# Side-chain replacements in a minibinder against a DUF3055 domain

The target was the DUF3055 domain-containing protein from Bacillales incertae sedis.

Target sequence: MALYEGVYEQTEQAQVRFIGMHTEDSMYDLGLLFSNQFFGKTMVINMQSGKSVLVDAEDLRNLEWLKETFSLRSLAEAERLAHFLEDHIPSLPWKPEY

Starting binder sequence: GKQAFASKVKDDDGDVTDVVVVLVDDDGNALVPSVKIKKRKGATVNAEIVSIRKEGDKTIVTVNVTVTYRTKDGEEEENFDKTFTFEN

Modelled complex:
């Protein structure tokens, strides 16, 4: 049984921004990746675990989801992560329109 | 060296519509192909990088996709490997 449909394979070239975030209890090595295939979301990569997730501004306002998704110890850490990502993801405060 | 990552693209209902695989070098240069997954009601989708290897001027990345879904008679699991070829 086929589990997927055929697609056009088009490879996009993109740039990952490697950034670190320190908290009192933890250090996070993150990669941020922007792609047109993500439709307004940004891939956030935990470079230590290899896990990745797509996020947008709505996701960053959901601190419980952030805590669970990134296995954070507290909502305070989730809030810190949200603010950190908001500062480093260009699409989150504003995007130019054409 | 190069690293590969897989992520799931979800629609507004939270169902996975795509698995995205990216290949990243040490300088942050990334290549982003896409693969669509046939949507199944109530399915759980997992994707895992299982290998990265070079063959000549190409880099070959293999992803295992596991789909778990319920039927009348219980849970069923299907899995398959998808191979991505990146040209240098």
């Amino acid at each position: 049984m086929a589990l997927y449909e055929g697609v056009y394979e088009q490879t996009e070239q993109a740039q990952v921004r490697f950034i670190g975030m320190h908290t009192e209890d933890s250090m996070y090595d993150l990669g941020l990746l922007f792609s047109n295939q993500f439709f307004g979301k940004t891939m956030v990569i935990n470079m230590q675990s290899g896990k990745s997730v797509l996020v947008d501004a709505e996701d960053l306002r959901n601190l419980e989801w952030l805590k669970e998704t990134f296995s954070l110890r507290s909502l305070a850490e989730a809030e810190r992560l949200a603010h950190f990502l908001e500062d480093h993801i260009p699409s989150l405060p504003w995007k130019p329109e054409y | 060296g190069k690293q590969a990552f897989a992520s799931k693209v979800k629609d507004d209902d939270g169902d996975v519509t795509d698995v995205v695989v990216v290949l990243v070098d040490d300088d942050g240069n990334a290549l982003v192909p896409s693969v669509k997954i046939k949507k199944r009601k109530g399915a759980t989708v997992n994707a895992e990088i299982v290998s990265i290897r070079k063959e000549g001027d190409k880099t070959i990345v293999t992803v295992n996709v596991t789909v778990t879904y319920r039927t009348k008679d219980g849970e069923e699991e299907e899995n398959f490997d998808k191979t991505f070829t990146f040209e240098n």

Every structure and effect described here was computed, and none rests on a binding measurement.

## The third strand and its surroundings

The first step, G28E with F86Y, gave a poorer predicted binder than the starting design. Binder G28, in the third strand, had hydrogen-bonded through its backbone to target Q15 and V16, whereas F86 had no stable contact. The variant could not be placed reliably, perhaps because glutamate crowded a site suited to glycine.

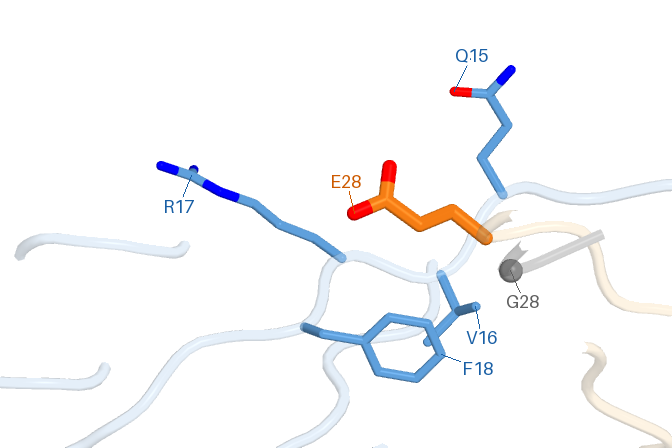
G28E near target Q15, V16, R17 and F18, with the old side chain gray, the new one orange and target residues blue. Each close-up shows one of several predicted models, with close polar atoms joined by dashes; the text counts only contacts that most of the models share.

The second step introduced D18H and S34R, and the predicted effect was positive. Binder R34 kept serine's hydrogen bond to target Q37, H18 made no lasting contact, and binder K36 gained a salt bridge to target E5. Both replacements made the binder less negative, which may have suited the acidic target strand. This design became the running best.

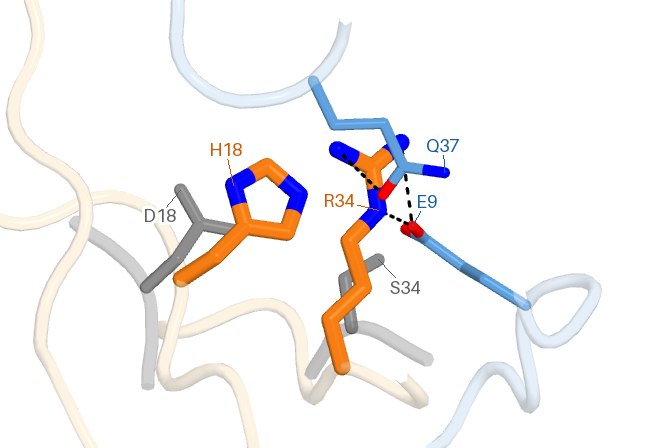
S34R and D18H with target E9 and Q37.

## The faces meeting target F38 and Y4

With V9Y, V20S and F80L, the third step was far less likely to bind, by the model. Binder V9 had rested against target F39 and L54, V20 against target F38, and F80 against target L3 and Y4. No credible complex emerged, possibly because these hydrophobic contacts were all disturbed at once.

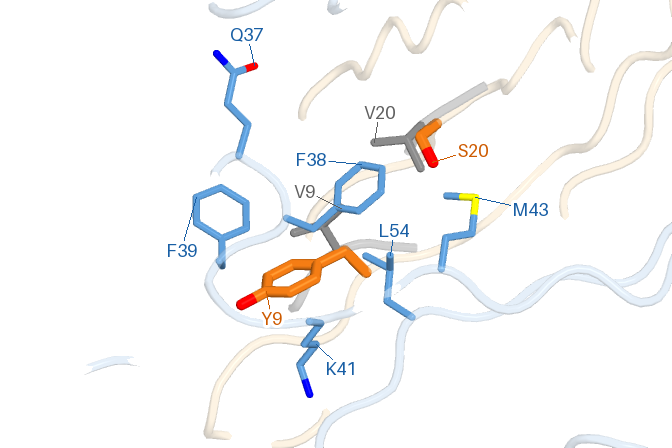
V9Y and V20S among target F38, F39, M43 and L54.

S7I, V20F and K36L, in the fourth step, had a strongly negative predicted effect. Binder S7 and V20 had lain against target M43 and F38, where larger side chains may not have fitted. Leucine also could not reproduce the salt bridge from binder K36 to target E5. The binding arrangement was left uncertain.

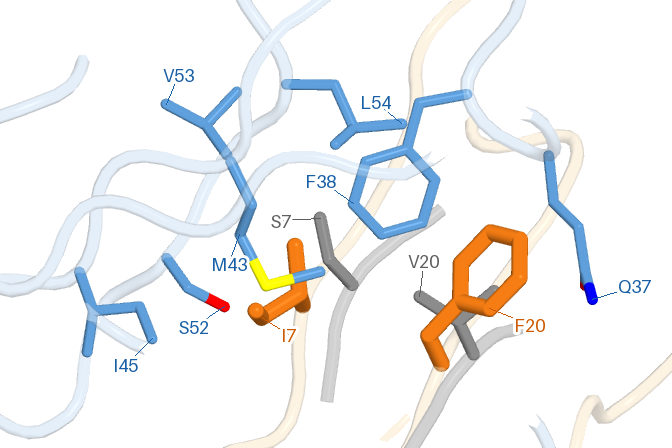
S7I and V20F near target F38, M43 and S52, with the variant overlaid on the earlier pose.

The fifth step combined D26G with F80V and yielded a poorer predicted binder. Binder loop position 26 only grazed target F18 in either form. The smaller V80 still met target Y4 but no longer reached L3, a loss that new packing by binder V24 and I37 apparently did not offset.

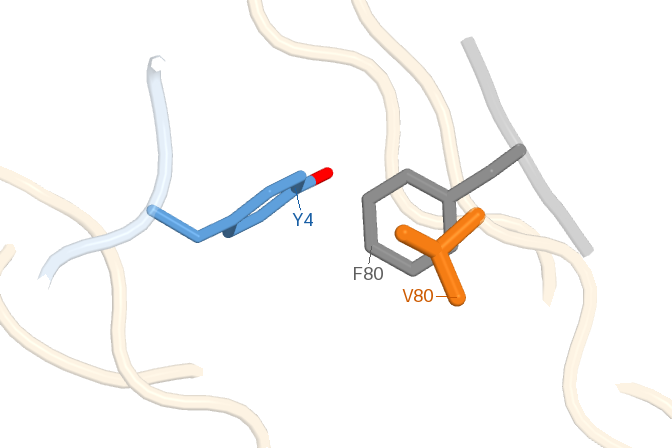
F80V beside target Y4, with the old binder overlaid on the new pose.

For D27R, P33H and K38P, the sixth step, the predicted effect was negative. Binder H33 hydrogen-bonded to target T11, where proline had packed, but position 27 lost its bond to target Q15. Binder P38, lacking an amide hydrogen, did not keep the backbone pairing with target L3. The binder shifted and lost further bonds to target E5 and Q37, suggesting a loosened strand pairing.

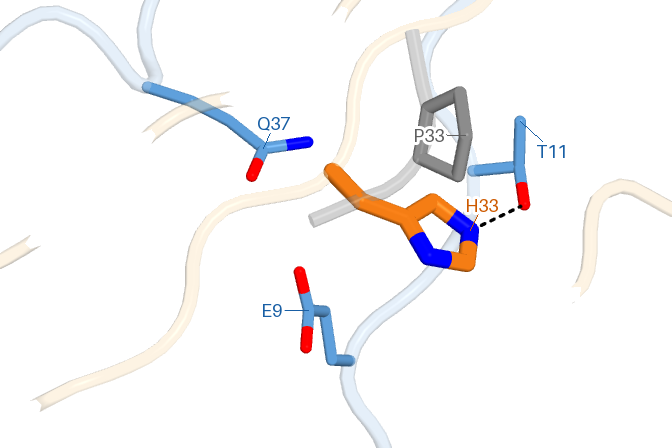
P33H with target E9, T11 and Q37.

The seventh step, V20W and V35A, produced a much poorer predicted binder. The binder's valines had contacted target F38 and Y4, respectively. Tryptophan may have overfilled the first site while alanine underfilled the second, although no dependable structure was available to show this.

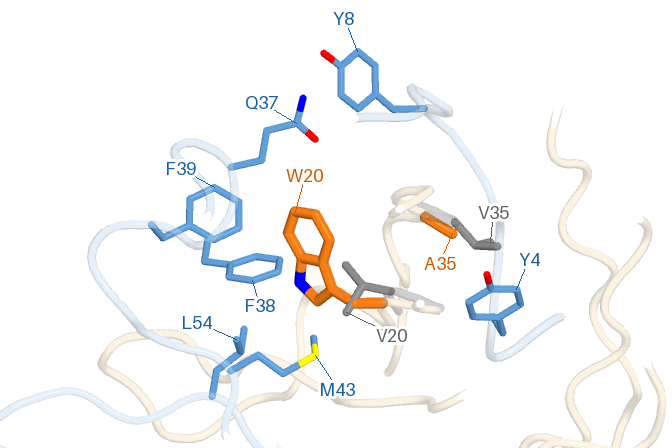
V20W and V35A near target Y4, Y8, F38 and M43.

## The paired strands and the adjoining sheet

V9Q and K36R made the eighth step far more likely to bind, by the model. Binder Q9 retained valine's packing on target L54 and added a hydrogen bond to the backbone of target Q37. Binder position 36 gave up its salt bridge and moved its backbone pairing from target E5 to V7, while binder K38 moved from target L3 to E5. The new strand register or the glutamine's bond could have explained the gain. Both replacements entered the running best.

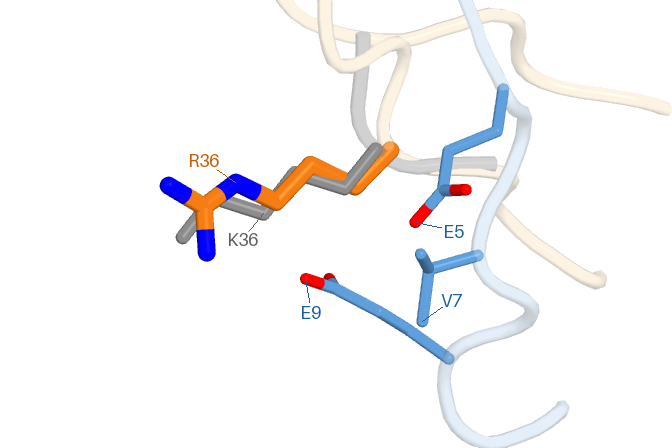
K36R alongside target E5, V7 and E9.

In the ninth step, H18D, P33R and R34S had a negative predicted effect. In the running best, binder H18 now hydrogen-bonded to target E9, and R34 formed a salt bridge with that glutamate and a hydrogen bond to target Q37. These interactions disappeared, which pointed to the value of basic partners for target E9. Binder R33 still packed on target T11 but lost proline's contact with Y8.

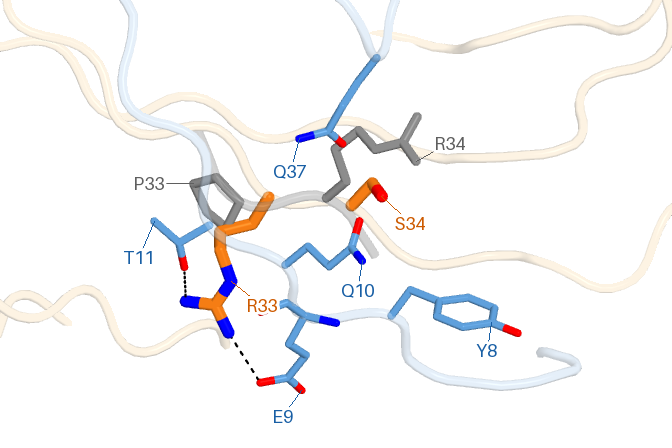
R34S and P33R beside target Y8, E9, T11 and Q37.

The tenth step, V24I plus A43L, was a poorer predicted binder. Binder I24 reached target F18 as well as V16, while L43 lost alanine's faint contact with target Y4. Elsewhere, binder R36 displaced K38 as the backbone partner of target E5. The added bulk did not obviously explain this slippage or the outcome.

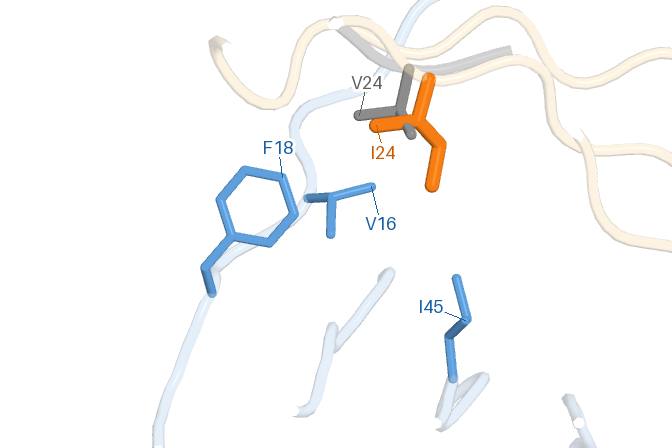
V24I with target V16, F18 and I45.

The predicted effect of S7E and V20Q, the eleventh step, was strongly negative. Binder S7 had hydrogen-bonded to target S52 and packed on M43, and V20 had touched target F38 and M43. Longer polar side chains were probably ill suited to this largely nonpolar patch, and the complex could not be modelled with confidence.

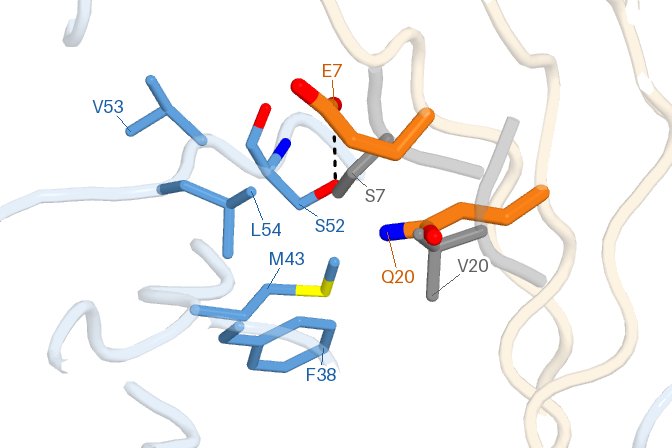
S7E and V20Q near target F38, M43, S52 and L54.

After V32L and K39D in the twelfth step, the design was much less likely to bind, by the model. Binder L32 preserved valine's contacts with target E12 and L33 and added A14, but D39 lost lysine's packing on target Y4. The pairing at target E5 again slipped to binder R36. An aspartate near the acidic target strand may have contributed.

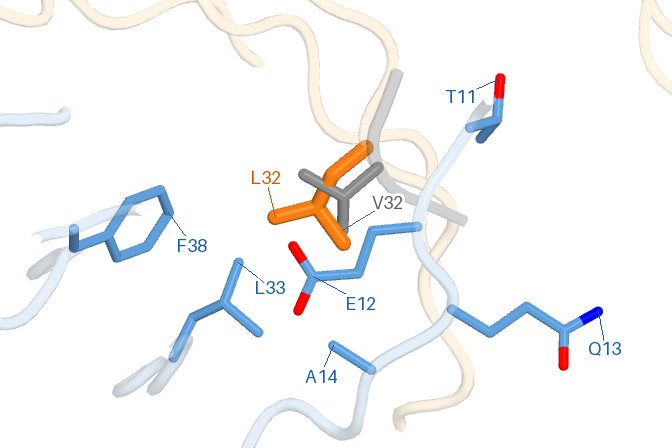
V32L among target E12, A14, L33 and F38.

## The margins of the interface

V67N and E76F turned the thirteenth step into a poorer predicted binder. Binder position 67 exchanged contact with target Y4 for L3, and F76 lost glutamate's packing on L3. Binder K39 also left target Y4, so reduced coverage of that ring was a plausible cause.

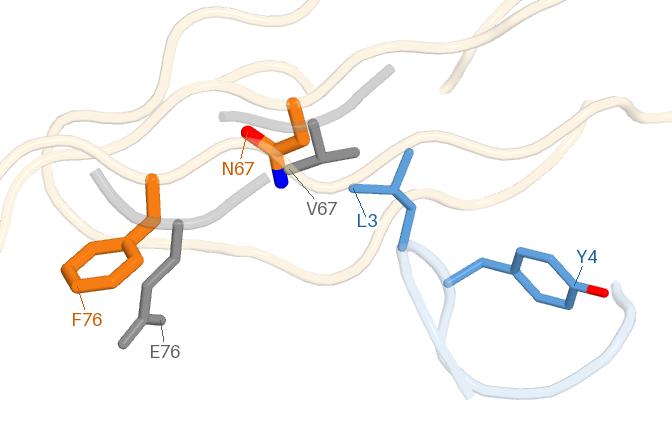
V67N and E76F near target L3 and Y4.

The fourteenth step brought D27E, G28D and R36E, with a large negative predicted effect. The original binder residues had made backbone hydrogen bonds with target Q15, V16 and V7. No trustworthy arrangement remained, perhaps because glycine was lost or because the added negative charge repelled the target's glutamates.

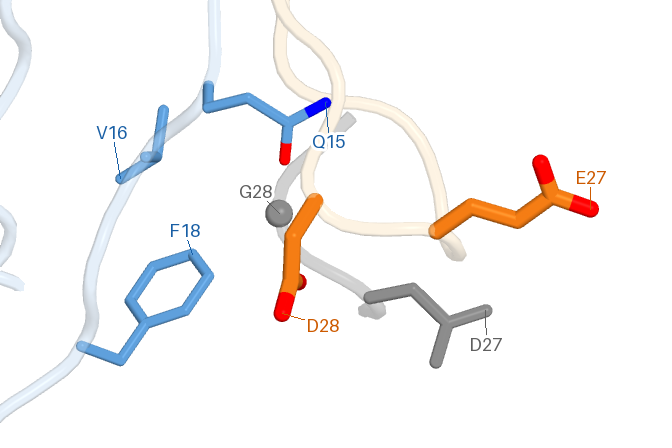
G28D and D27E beside target Q15, V16 and F18.

A far poorer predicted binder resulted from F5T and K39L in the fifteenth step. Binder F5 had covered target I45, M47 and G50, a surface probably too broad for threonine, and K39 had lain against target Y4. The variant's position on the target was unresolved, and neither replacement could be blamed separately.

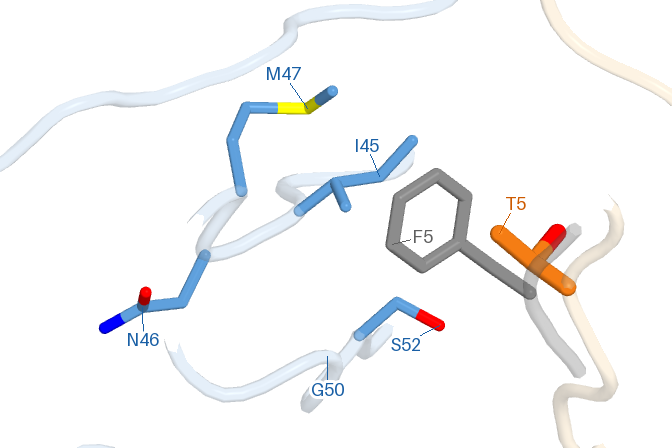
F5T near target I45, M47 and G50, with the variant superposed on the earlier pose.

With A6T, S7A and K38I, the sixteenth step was more likely to bind, by the model. Binder positions 6 and 7 lost their hydrogen bonds to target S52, but A7 packed on target M43 and V53. Binder I38 kept the backbone pairing with target E5 and extended it to G6. A small nonpolar residue at position 7 and a strand-favoring one at 38 may both have helped. All three replacements were retained.

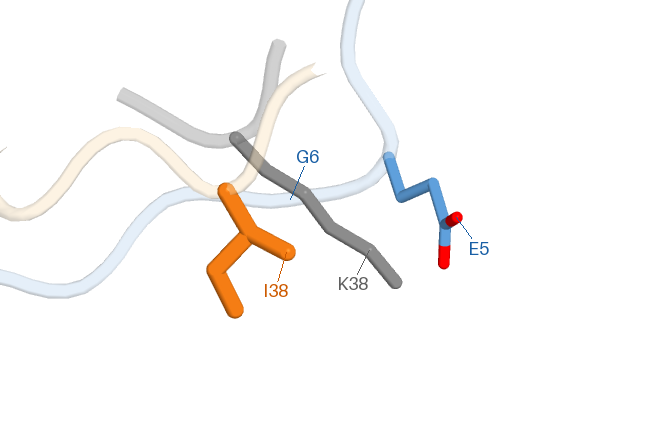
K38I against target E5 and G6.

## The interface as a whole

The sixteenth design was the best overall, a far better predicted binder than the start, with a confidently modelled interface. It carried A6T, S7A, V9Q, D18H, S34R, K36R and K38I.

Final binder sequence: GKQAFTAKQKDDDGDVTHVVVVLVDDDGNALVPRVRIIKRKGATVNAEIVSIRKEGDKTIVTVNVTVTYRTKDGEEEENFDKTFTFEN

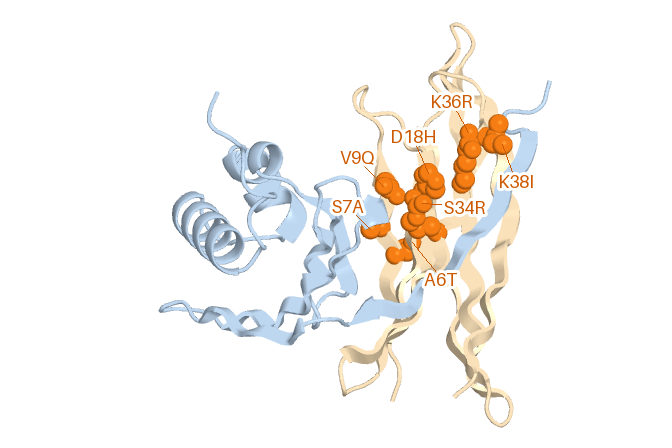
The final complex, with the target pale blue, the binder pale orange and side chains differing from the start shown as orange spheres.

The predictions favored a binder strand, roughly positions 28 to 40, paired backbone to backbone with target L3 through V16. Along it they favored glycine at 28, valine at 32, isoleucine at 38 and basic residues at 34, 36 and 39. On the adjoining sheet, the preferred binder residues were a large aromatic at 5, alanine at 7 and valines at 20, 22 and 24, covering the hydrophobic surface around target V16, L33, F38, M43 and I45. Glutamine at binder position 9 added a bond to the backbone of target Q37, while binder V67 and F80 covered target Y4.

The predictions argued against new acidic residues along the binder's pairing strand, proline at 38, bulk at 7, bulky or polar residues at 20, and smaller side chains at 5 or 80. Because replacements were always made in combination, each of these preferences remained an inference.